Biochemist: A tryptophan on a strand near the target's C-terminus stands out in this site. The target is an archaeal lipocalin/cytosolic fatty-acid binding domain-containing protein, and the design is an 84-residue minibinder.

Target: MSEITEGTWFAYQLTASRGGRSHNEPSIEKYTVAKIDGDSVTVKLEVNAVPKGELHTTKDCGSYIFSLEGLEKKGAENIKTQFGHVYANIYEFNGGGRSERVFLGKDNVVFRDVRTVMQEDGSLYTENRELCWTSMKL

Starting binder: SNLSIEEKRKVLRLILAFYYAHSLKPKDSDDPKIVRELAEALRQMGYDLSEAEVNRKFRAVVRRIQRARENGESEKFWDDVLDV

The two are predicted to dock like this:
Amino acid sequence: MSEITEGTWFAYQLTASRGGRSHNEPSIEKYTVAKIDGDSVTVKLEVNAVPKGELHTTKDCGSYIFSLEGLEKKGAENIKTQFGHVYANIYEFNGGGRSERVFLGKDNVVFRDVRTVMQEDGSLYTENRELCWTSMKL
Amino acid sequence: SNLSIEEKRKVLRLILAFYYAHSLKPKDSDDPKIVRELAEALRQMGYDLSEAEVNRKFRAVVRRIQRARENGESEKFWDDVLDV
Repeated sequence: MSEITEGTWFAYQLTASRGGRSHNEPSIEKYTVAKIDGDSVTVKLEVNAVPKGELHTTKDCGSYIFSLEGLEKKGAENIKTQFGHVYANIYEFNGGGRSERVFLGKDNVVFRDVRTVMQEDGSLYTENRELCWTSMKL
Repeated sequence: SNLSIEEKRKVLRLILAFYYAHSLKPKDSDDPKIVRELAEALRQMGYDLSEAEVNRKFRAVVRRIQRARENGESEKFWDDVLDV
């Protein structure tokens, strides 16, 4: 069993699309657990190796690096990832022209996060984050 | 290698992510230990590439990152690298 500790990091390929058009060059988001103080977690964010600041989260389910606040568990499924097939719990929010779906695997590992926002012109803007590299032994 | 165009794009994105996630520098694309580690990881993900081909793709990705940052031409990135 792997455990998220100080120094654990997760790198996601962020692919964005609007109206079905996606970018060819992904952004790489790296989340590093910098400090754990009781249930409080400090997470450093880098985008393409450029520091973007800190996030303050908790040890709650899937919230070491992503908050699950406001999301409901809607089921579980076996998903194909860069690390093979994994069993993931699915947490969702849908409302106000916005949605989010989080695919949470064992040991609090988020394998995928999909966020969609309705734009003023009626098109959908979608951000898809897929886990591609991590310091954790999966 | 017998990768499809889409598989080649996925590999290049994984190499790009590896470079950023490990805070690598341009010279690291020629480090045999790092190239072997990357090739092994790609193989475990189902991409059966030789170390030589991984090294070639790694160098190409790094060069395009540097050029894109200098010129701001990120949308051409994968078109130029797909033939590597």

How do they meet?

Structural biologist: All structures and binding effects here are computed, and none is measured. The binder's first helix lies across target W9, Q13, I28 and that tryptophan, W133. Its third helix also covers W133, and a late binder loop meets target E25 and P26. Each mutant is compared with the baseline, the best design so far.

Biochemist: What does S23->R + A41->M do to the binder?

Structural biologist: It is predicted to be deleterious. Binder R23, in a loop, gains a salt bridge to target E46 and a hydrogen bond to the A49 backbone, while M41 in helix 3 still rests on target W133. However, packing on target P26 is lost, as is binder M45's contact with target Q82. The larger side chains may shift the binder.

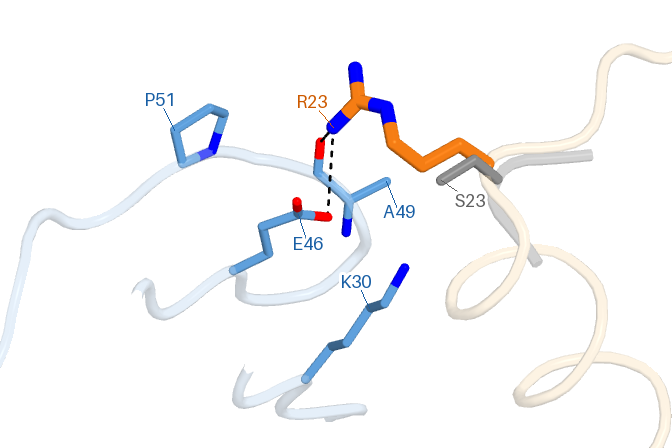
S23->R near target K30, E46 and A49, with the old side chain gray, the new one orange and target residues blue. In every panel, a dashed line is a polar contact in that particular model; a bond that most other predictions lack is treated as absent in the text.

Biochemist: And L16->M + L38->G?

Structural biologist: That mutant is expected to be a much weaker binder. M16 in helix 1 reaches target I28, but G38 gives up the leucine's contact with target W133. Glycine may also loosen helix 3, though the two mutations aren't tested separately.

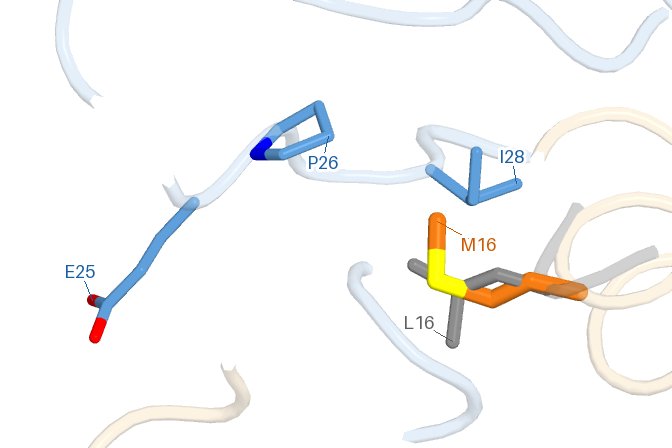
L16->M beside target E25, P26 and I28.

Biochemist: How about R13->T + R69->K?

Structural biologist: It outperforms the start in silico and becomes the baseline. T13 in helix 1 keeps the contact with target Q13 but loses P26, while binder L14 and L16 settle against target C132 and I28. Position 69, in helix 4, has no lasting target contact either way. Closer seating of helix 1 could explain the gain, but neither mutation can take sole credit.

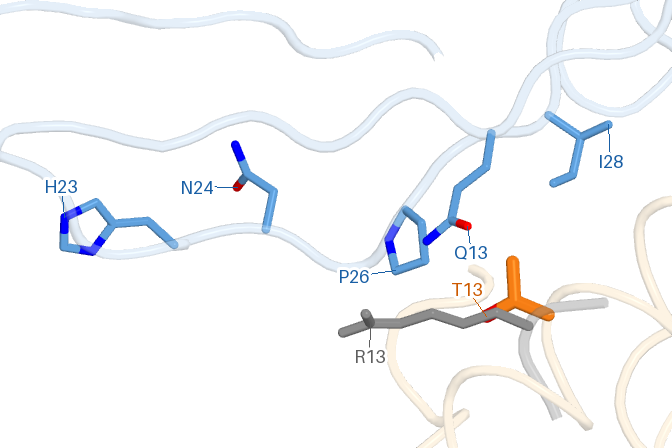
R13->T among target Q13, P26 and I28.

Biochemist: What happens with A41->W?

Structural biologist: Binding becomes far less likely, by the model. The alanine sits directly against target W133, and with tryptophan there the binder cannot be placed reliably. I infer that the gap fits a methyl group and has no room for a second indole.

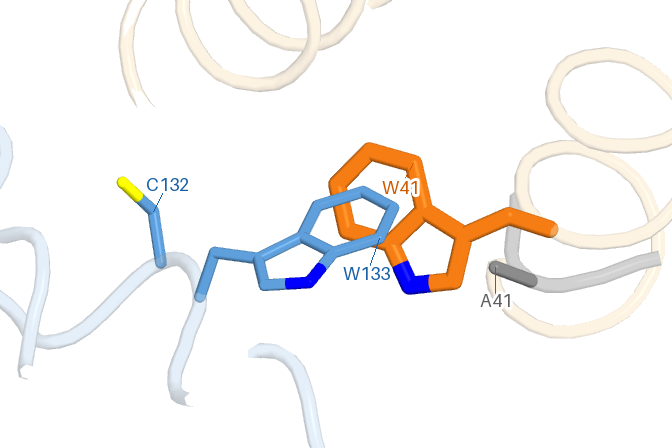
A41->W beside target C132 and W133.

Biochemist: And A41->F + W78->Y?

Structural biologist: This pair underperforms badly in silico, with no trustworthy bound arrangement. In the baseline, binder W78 only grazes target E25, so suspicion falls on another large ring at 41 crowding target W133.

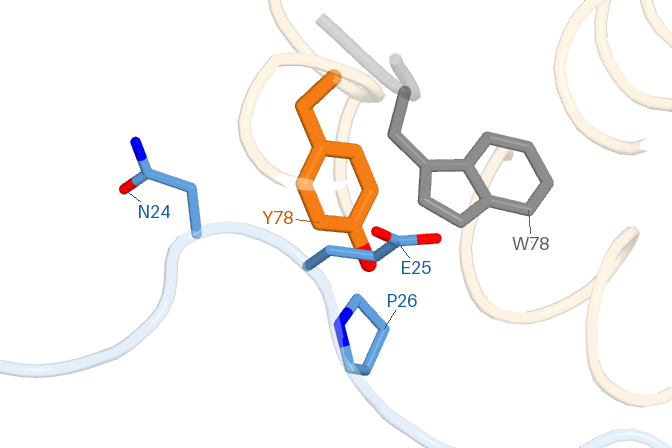
W78->Y near target N24, E25 and P26.

Biochemist: What about M45->K?

Structural biologist: It is predicted to be beneficial and is carried forward. The methionine in helix 3 leans on target Q82 and W133. Lysine keeps the W133 contact and adds hydrogen bonds to the target backbone at Q82 and C132. Its hydrocarbon stem can lie against the ring while its amine reaches carbonyls, which seems to suit this partly polar spot. Elsewhere, binder L14 gains packing on W133 as L38 loses it, and binder W78 bonds to the backbone of target N24.

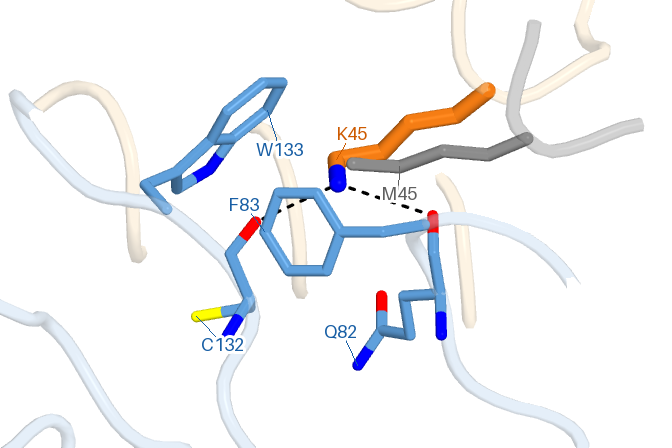
M45->K with target Q82, F83, C132 and W133.

Biochemist: How does E75->V + F77->N fare?

Structural biologist: The prediction is neutral, so the baseline stays. Both loop positions lose touch with target E25, and binder W78 loses its hydrogen bond. Binder K76 moves against E25 instead, suggesting that this loop can trade contacts.

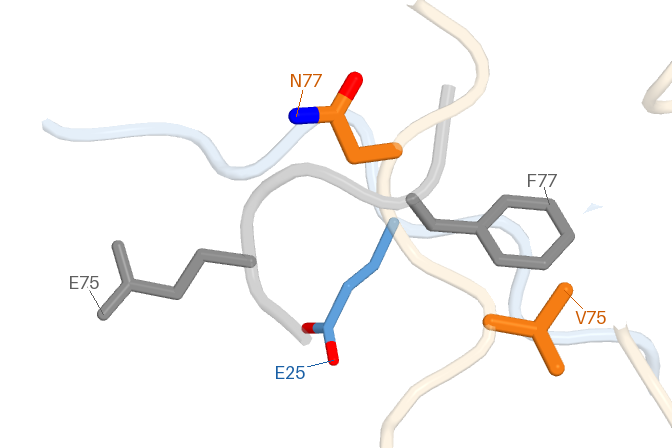
E75->V + F77->N around target E25.

Biochemist: And Y20->S + L42->I?

Structural biologist: Much weaker binding is expected. Y20 in helix 1 spans target I28, N48 and A49, whereas serine reaches only I28. I42 in helix 3 loses the leucine's faint contact with target W133. Hydrogen bonds from binder L14 to target W133 and from binder K45 to target C132 also vanish. Some new contacts form, but apparently too few to repay these losses.

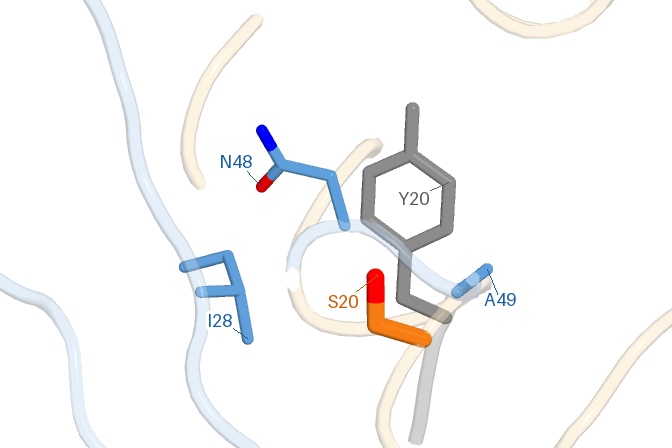
Y20->S facing target I28, N48 and A49.

Biochemist: What does A17->K + Y20->F give?

Structural biologist: A design far less likely to bind, by the model, and no dependable structure of the complex. Binder A17 nestles against target I28, where a long, charged side chain probably fits poorly. Losing the tyrosine hydroxyl may contribute too.

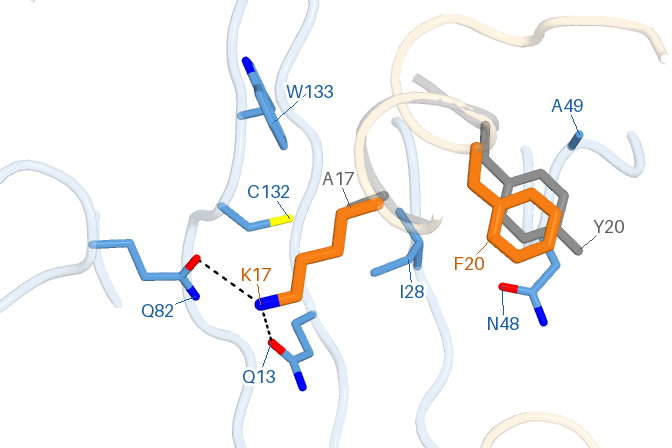
A17->K + Y20->F near target I28, N48, A49 and W133.

Biochemist: And F77->D + W78->F?

Structural biologist: It performs about like the baseline in silico and isn't kept. D77 replaces ring packing on target E25 with a nearby like charge, and F78 lets go of target N24 and P26. Binder K76 again meets E25, and the loop may be pliable enough to absorb the changes.

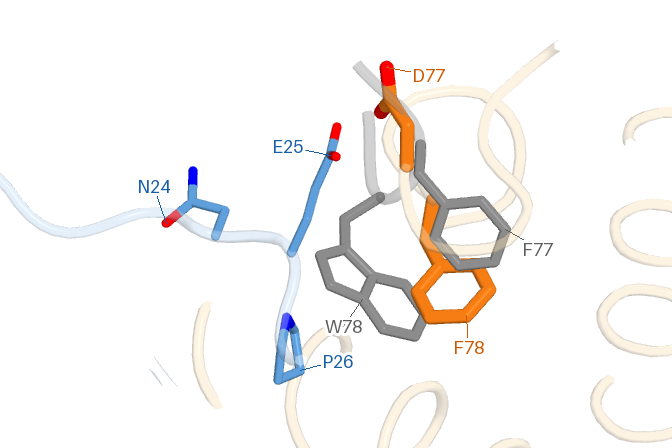
F77->D + W78->F beside target N24, E25 and P26.

Biochemist: What about A41->I + E75->K?

Structural biologist: That is predicted to be strongly deleterious. I41 still touches target W133, but binder K45 loses its bond to target C132, while K75 gives up only a marginal contact with target E25. The branched isoleucine may push helix 3 outward, consistent with the other mutants that enlarge position 41.

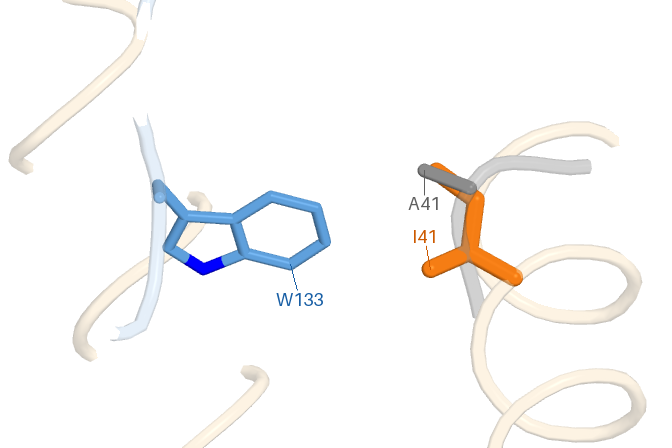
A41->I against target W133.

Biochemist: How does L14->F + S74->Y compare?

Structural biologist: It underperforms by a wide margin in silico. F14 keeps the backbone hydrogen bond to target W133, but packs against target Q82 instead of the indole. In the loop, Y74 makes fuller contact with target E25 than serine does. Losing the leucine's fit may matter, though these modest contact changes don't fully explain so large a drop.

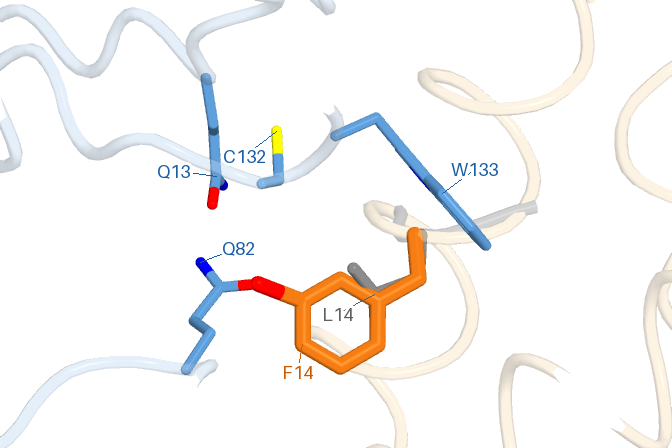
L14->F among target Q13, Q82, C132 and W133.

Biochemist: And K45->L?

Structural biologist: A weaker binder is expected. Leucine lies against target F83 and W133, but its side chain cannot hydrogen-bond to the Q82 and C132 backbone. As with methionine, hydrophobic bulk here appears to be worth less than lysine's polar tip.

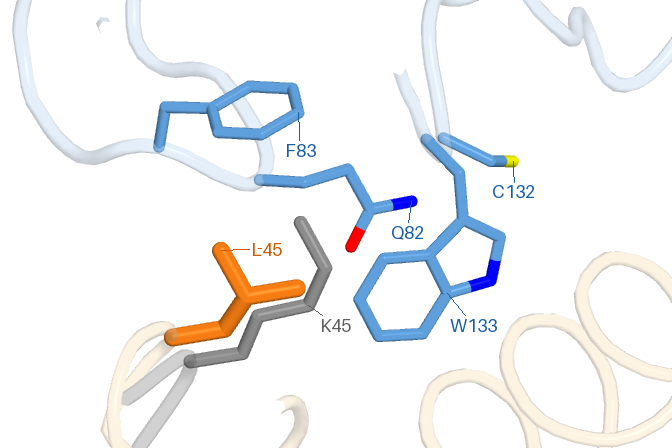
K45->L with target Q82, F83, C132 and W133.

Biochemist: What does W78->F do alone?

Structural biologist: It is predicted to be neutral. Phenylalanine loses the hydrogen bond to target N24 and the packing on P26, and merely brushes E25. Those tryptophan contacts seem to contribute little.

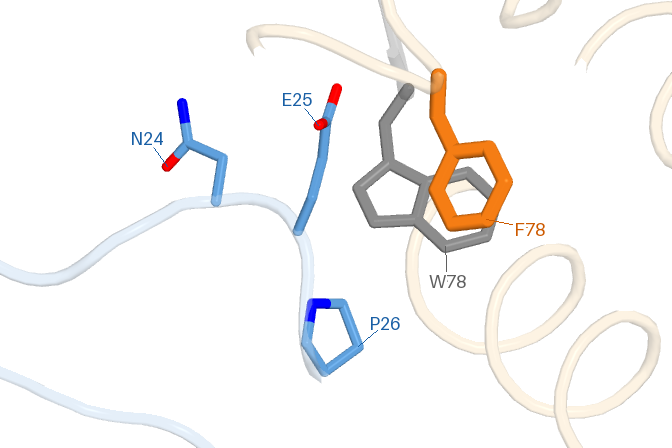
W78->F near target N24, E25 and P26.

Biochemist: And F77->H?

Structural biologist: Binding is about as likely as before, by the model. Histidine doesn't hold the contact with target E25, and binder W78's bond to target N24 goes too. Like asparagine and aspartate here, it suggests the phenyl ring is dispensable.

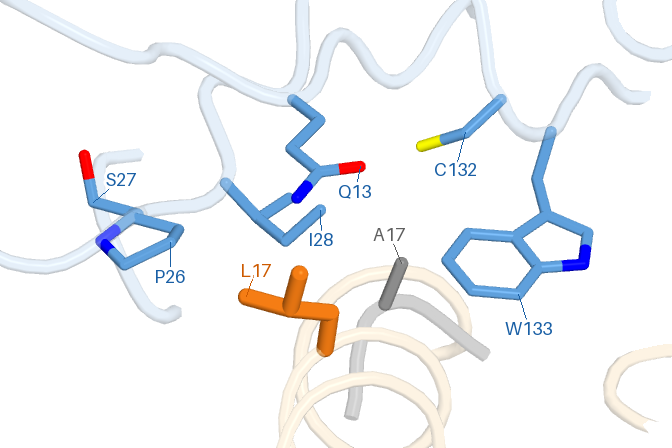
F77->H beside target E25.

Biochemist: And A17->L + L42->P?

Structural biologist: Taken in order, that mutant comes just before F77->H, on the same baseline. It is predicted to be strongly deleterious, with no reliable placement on the target. Leucine probably overfills the space between binder position 17 and target I28, and proline could kink helix 3 beside target W133. Either might suffice.

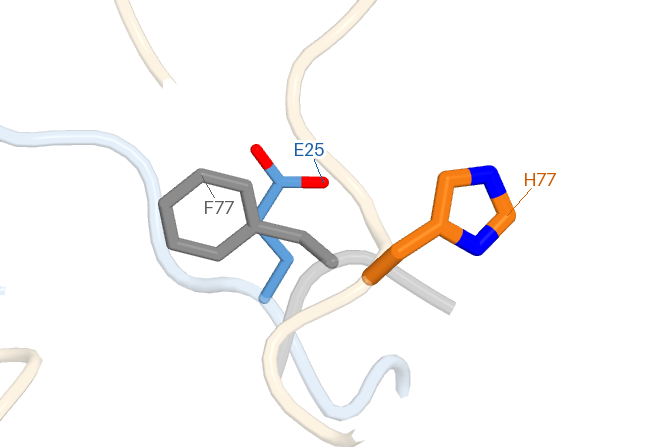
F77->H beside target E25.

Biochemist: How about K45->A + S74->E?

Structural biologist: It roughly matches the baseline in silico and isn't adopted. A45 touches target Q82 but loses lysine's hydrogen bonds and W133 contact, and E74 stays clear of the target. Meanwhile binder K10 gains a hydrogen bond to target Q13 and a salt bridge to target E130. These may compensate, so lysine at 45 appears helpful without being essential.

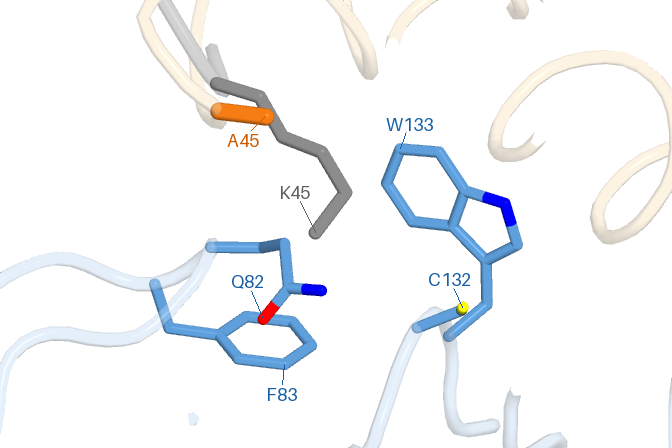
K45->A with target Q82, F83, C132 and W133.

Biochemist: And T13->R + E75->V?

Structural biologist: This mutant is expected to be a stronger binder and becomes the baseline. Where threonine touches target Q13, R13 forms a salt bridge with E25 and rests on P26. Binder V75 makes a backbone-to-backbone hydrogen bond with E25, although some contacts with target I28, A49 and N24 lapse. Removing the binder's glutamate may ease the approach to acidic E25. Since E75->V also appears in a neutral pair, and R13->T in a beneficial one, context probably matters.

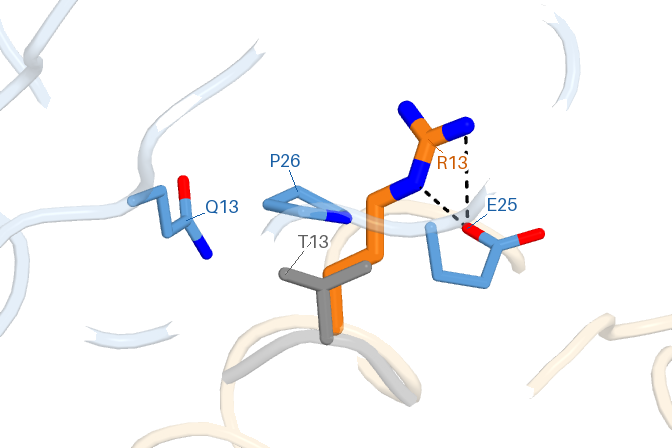
T13->R near target Q13, E25 and P26.

Biochemist: Which design comes out best overall?

Structural biologist: That one, which differs from the start by M45->K + R69->K + E75->V. By the model it is far more likely to bind than the start, and its interface is predicted with confidence.

Final binder: SNLSIEEKRKVLRLILAFYYAHSLKPKDSDDPKIVRELAEALRQKGYDLSEAEVNRKFRAVVRRIQRAKENGESVKFWDDVLDV

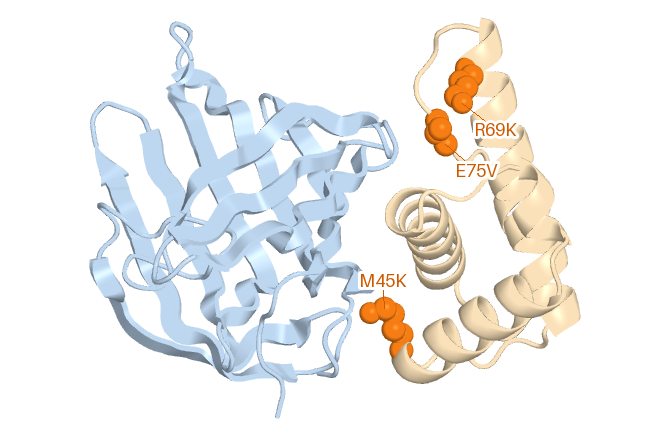
The final complex, with the target pale blue, the binder pale orange and side chains that differ from the start as orange spheres.

Biochemist: So what does this target want from a binder?

Structural biologist: The predictions favor a close hydrophobic fit around target W133, supplied by binder L14, F18, A41 and L42, with K45 reaching the neighboring target backbone. They favor alanine at binder positions 17 and 41, a tyrosine at 20 across target I28 and N48, and binder A21 and H22 against target W9, though those last two are never varied. Near target E25, the preferred combination is binder R13 with an uncharged V75, while the rings at binder 77 and 78 look replaceable. They argue against bulk at 17 or 41 and, on the evidence of paired mutations, against enlarging 14, shrinking 20, or putting glycine or proline in helix 3.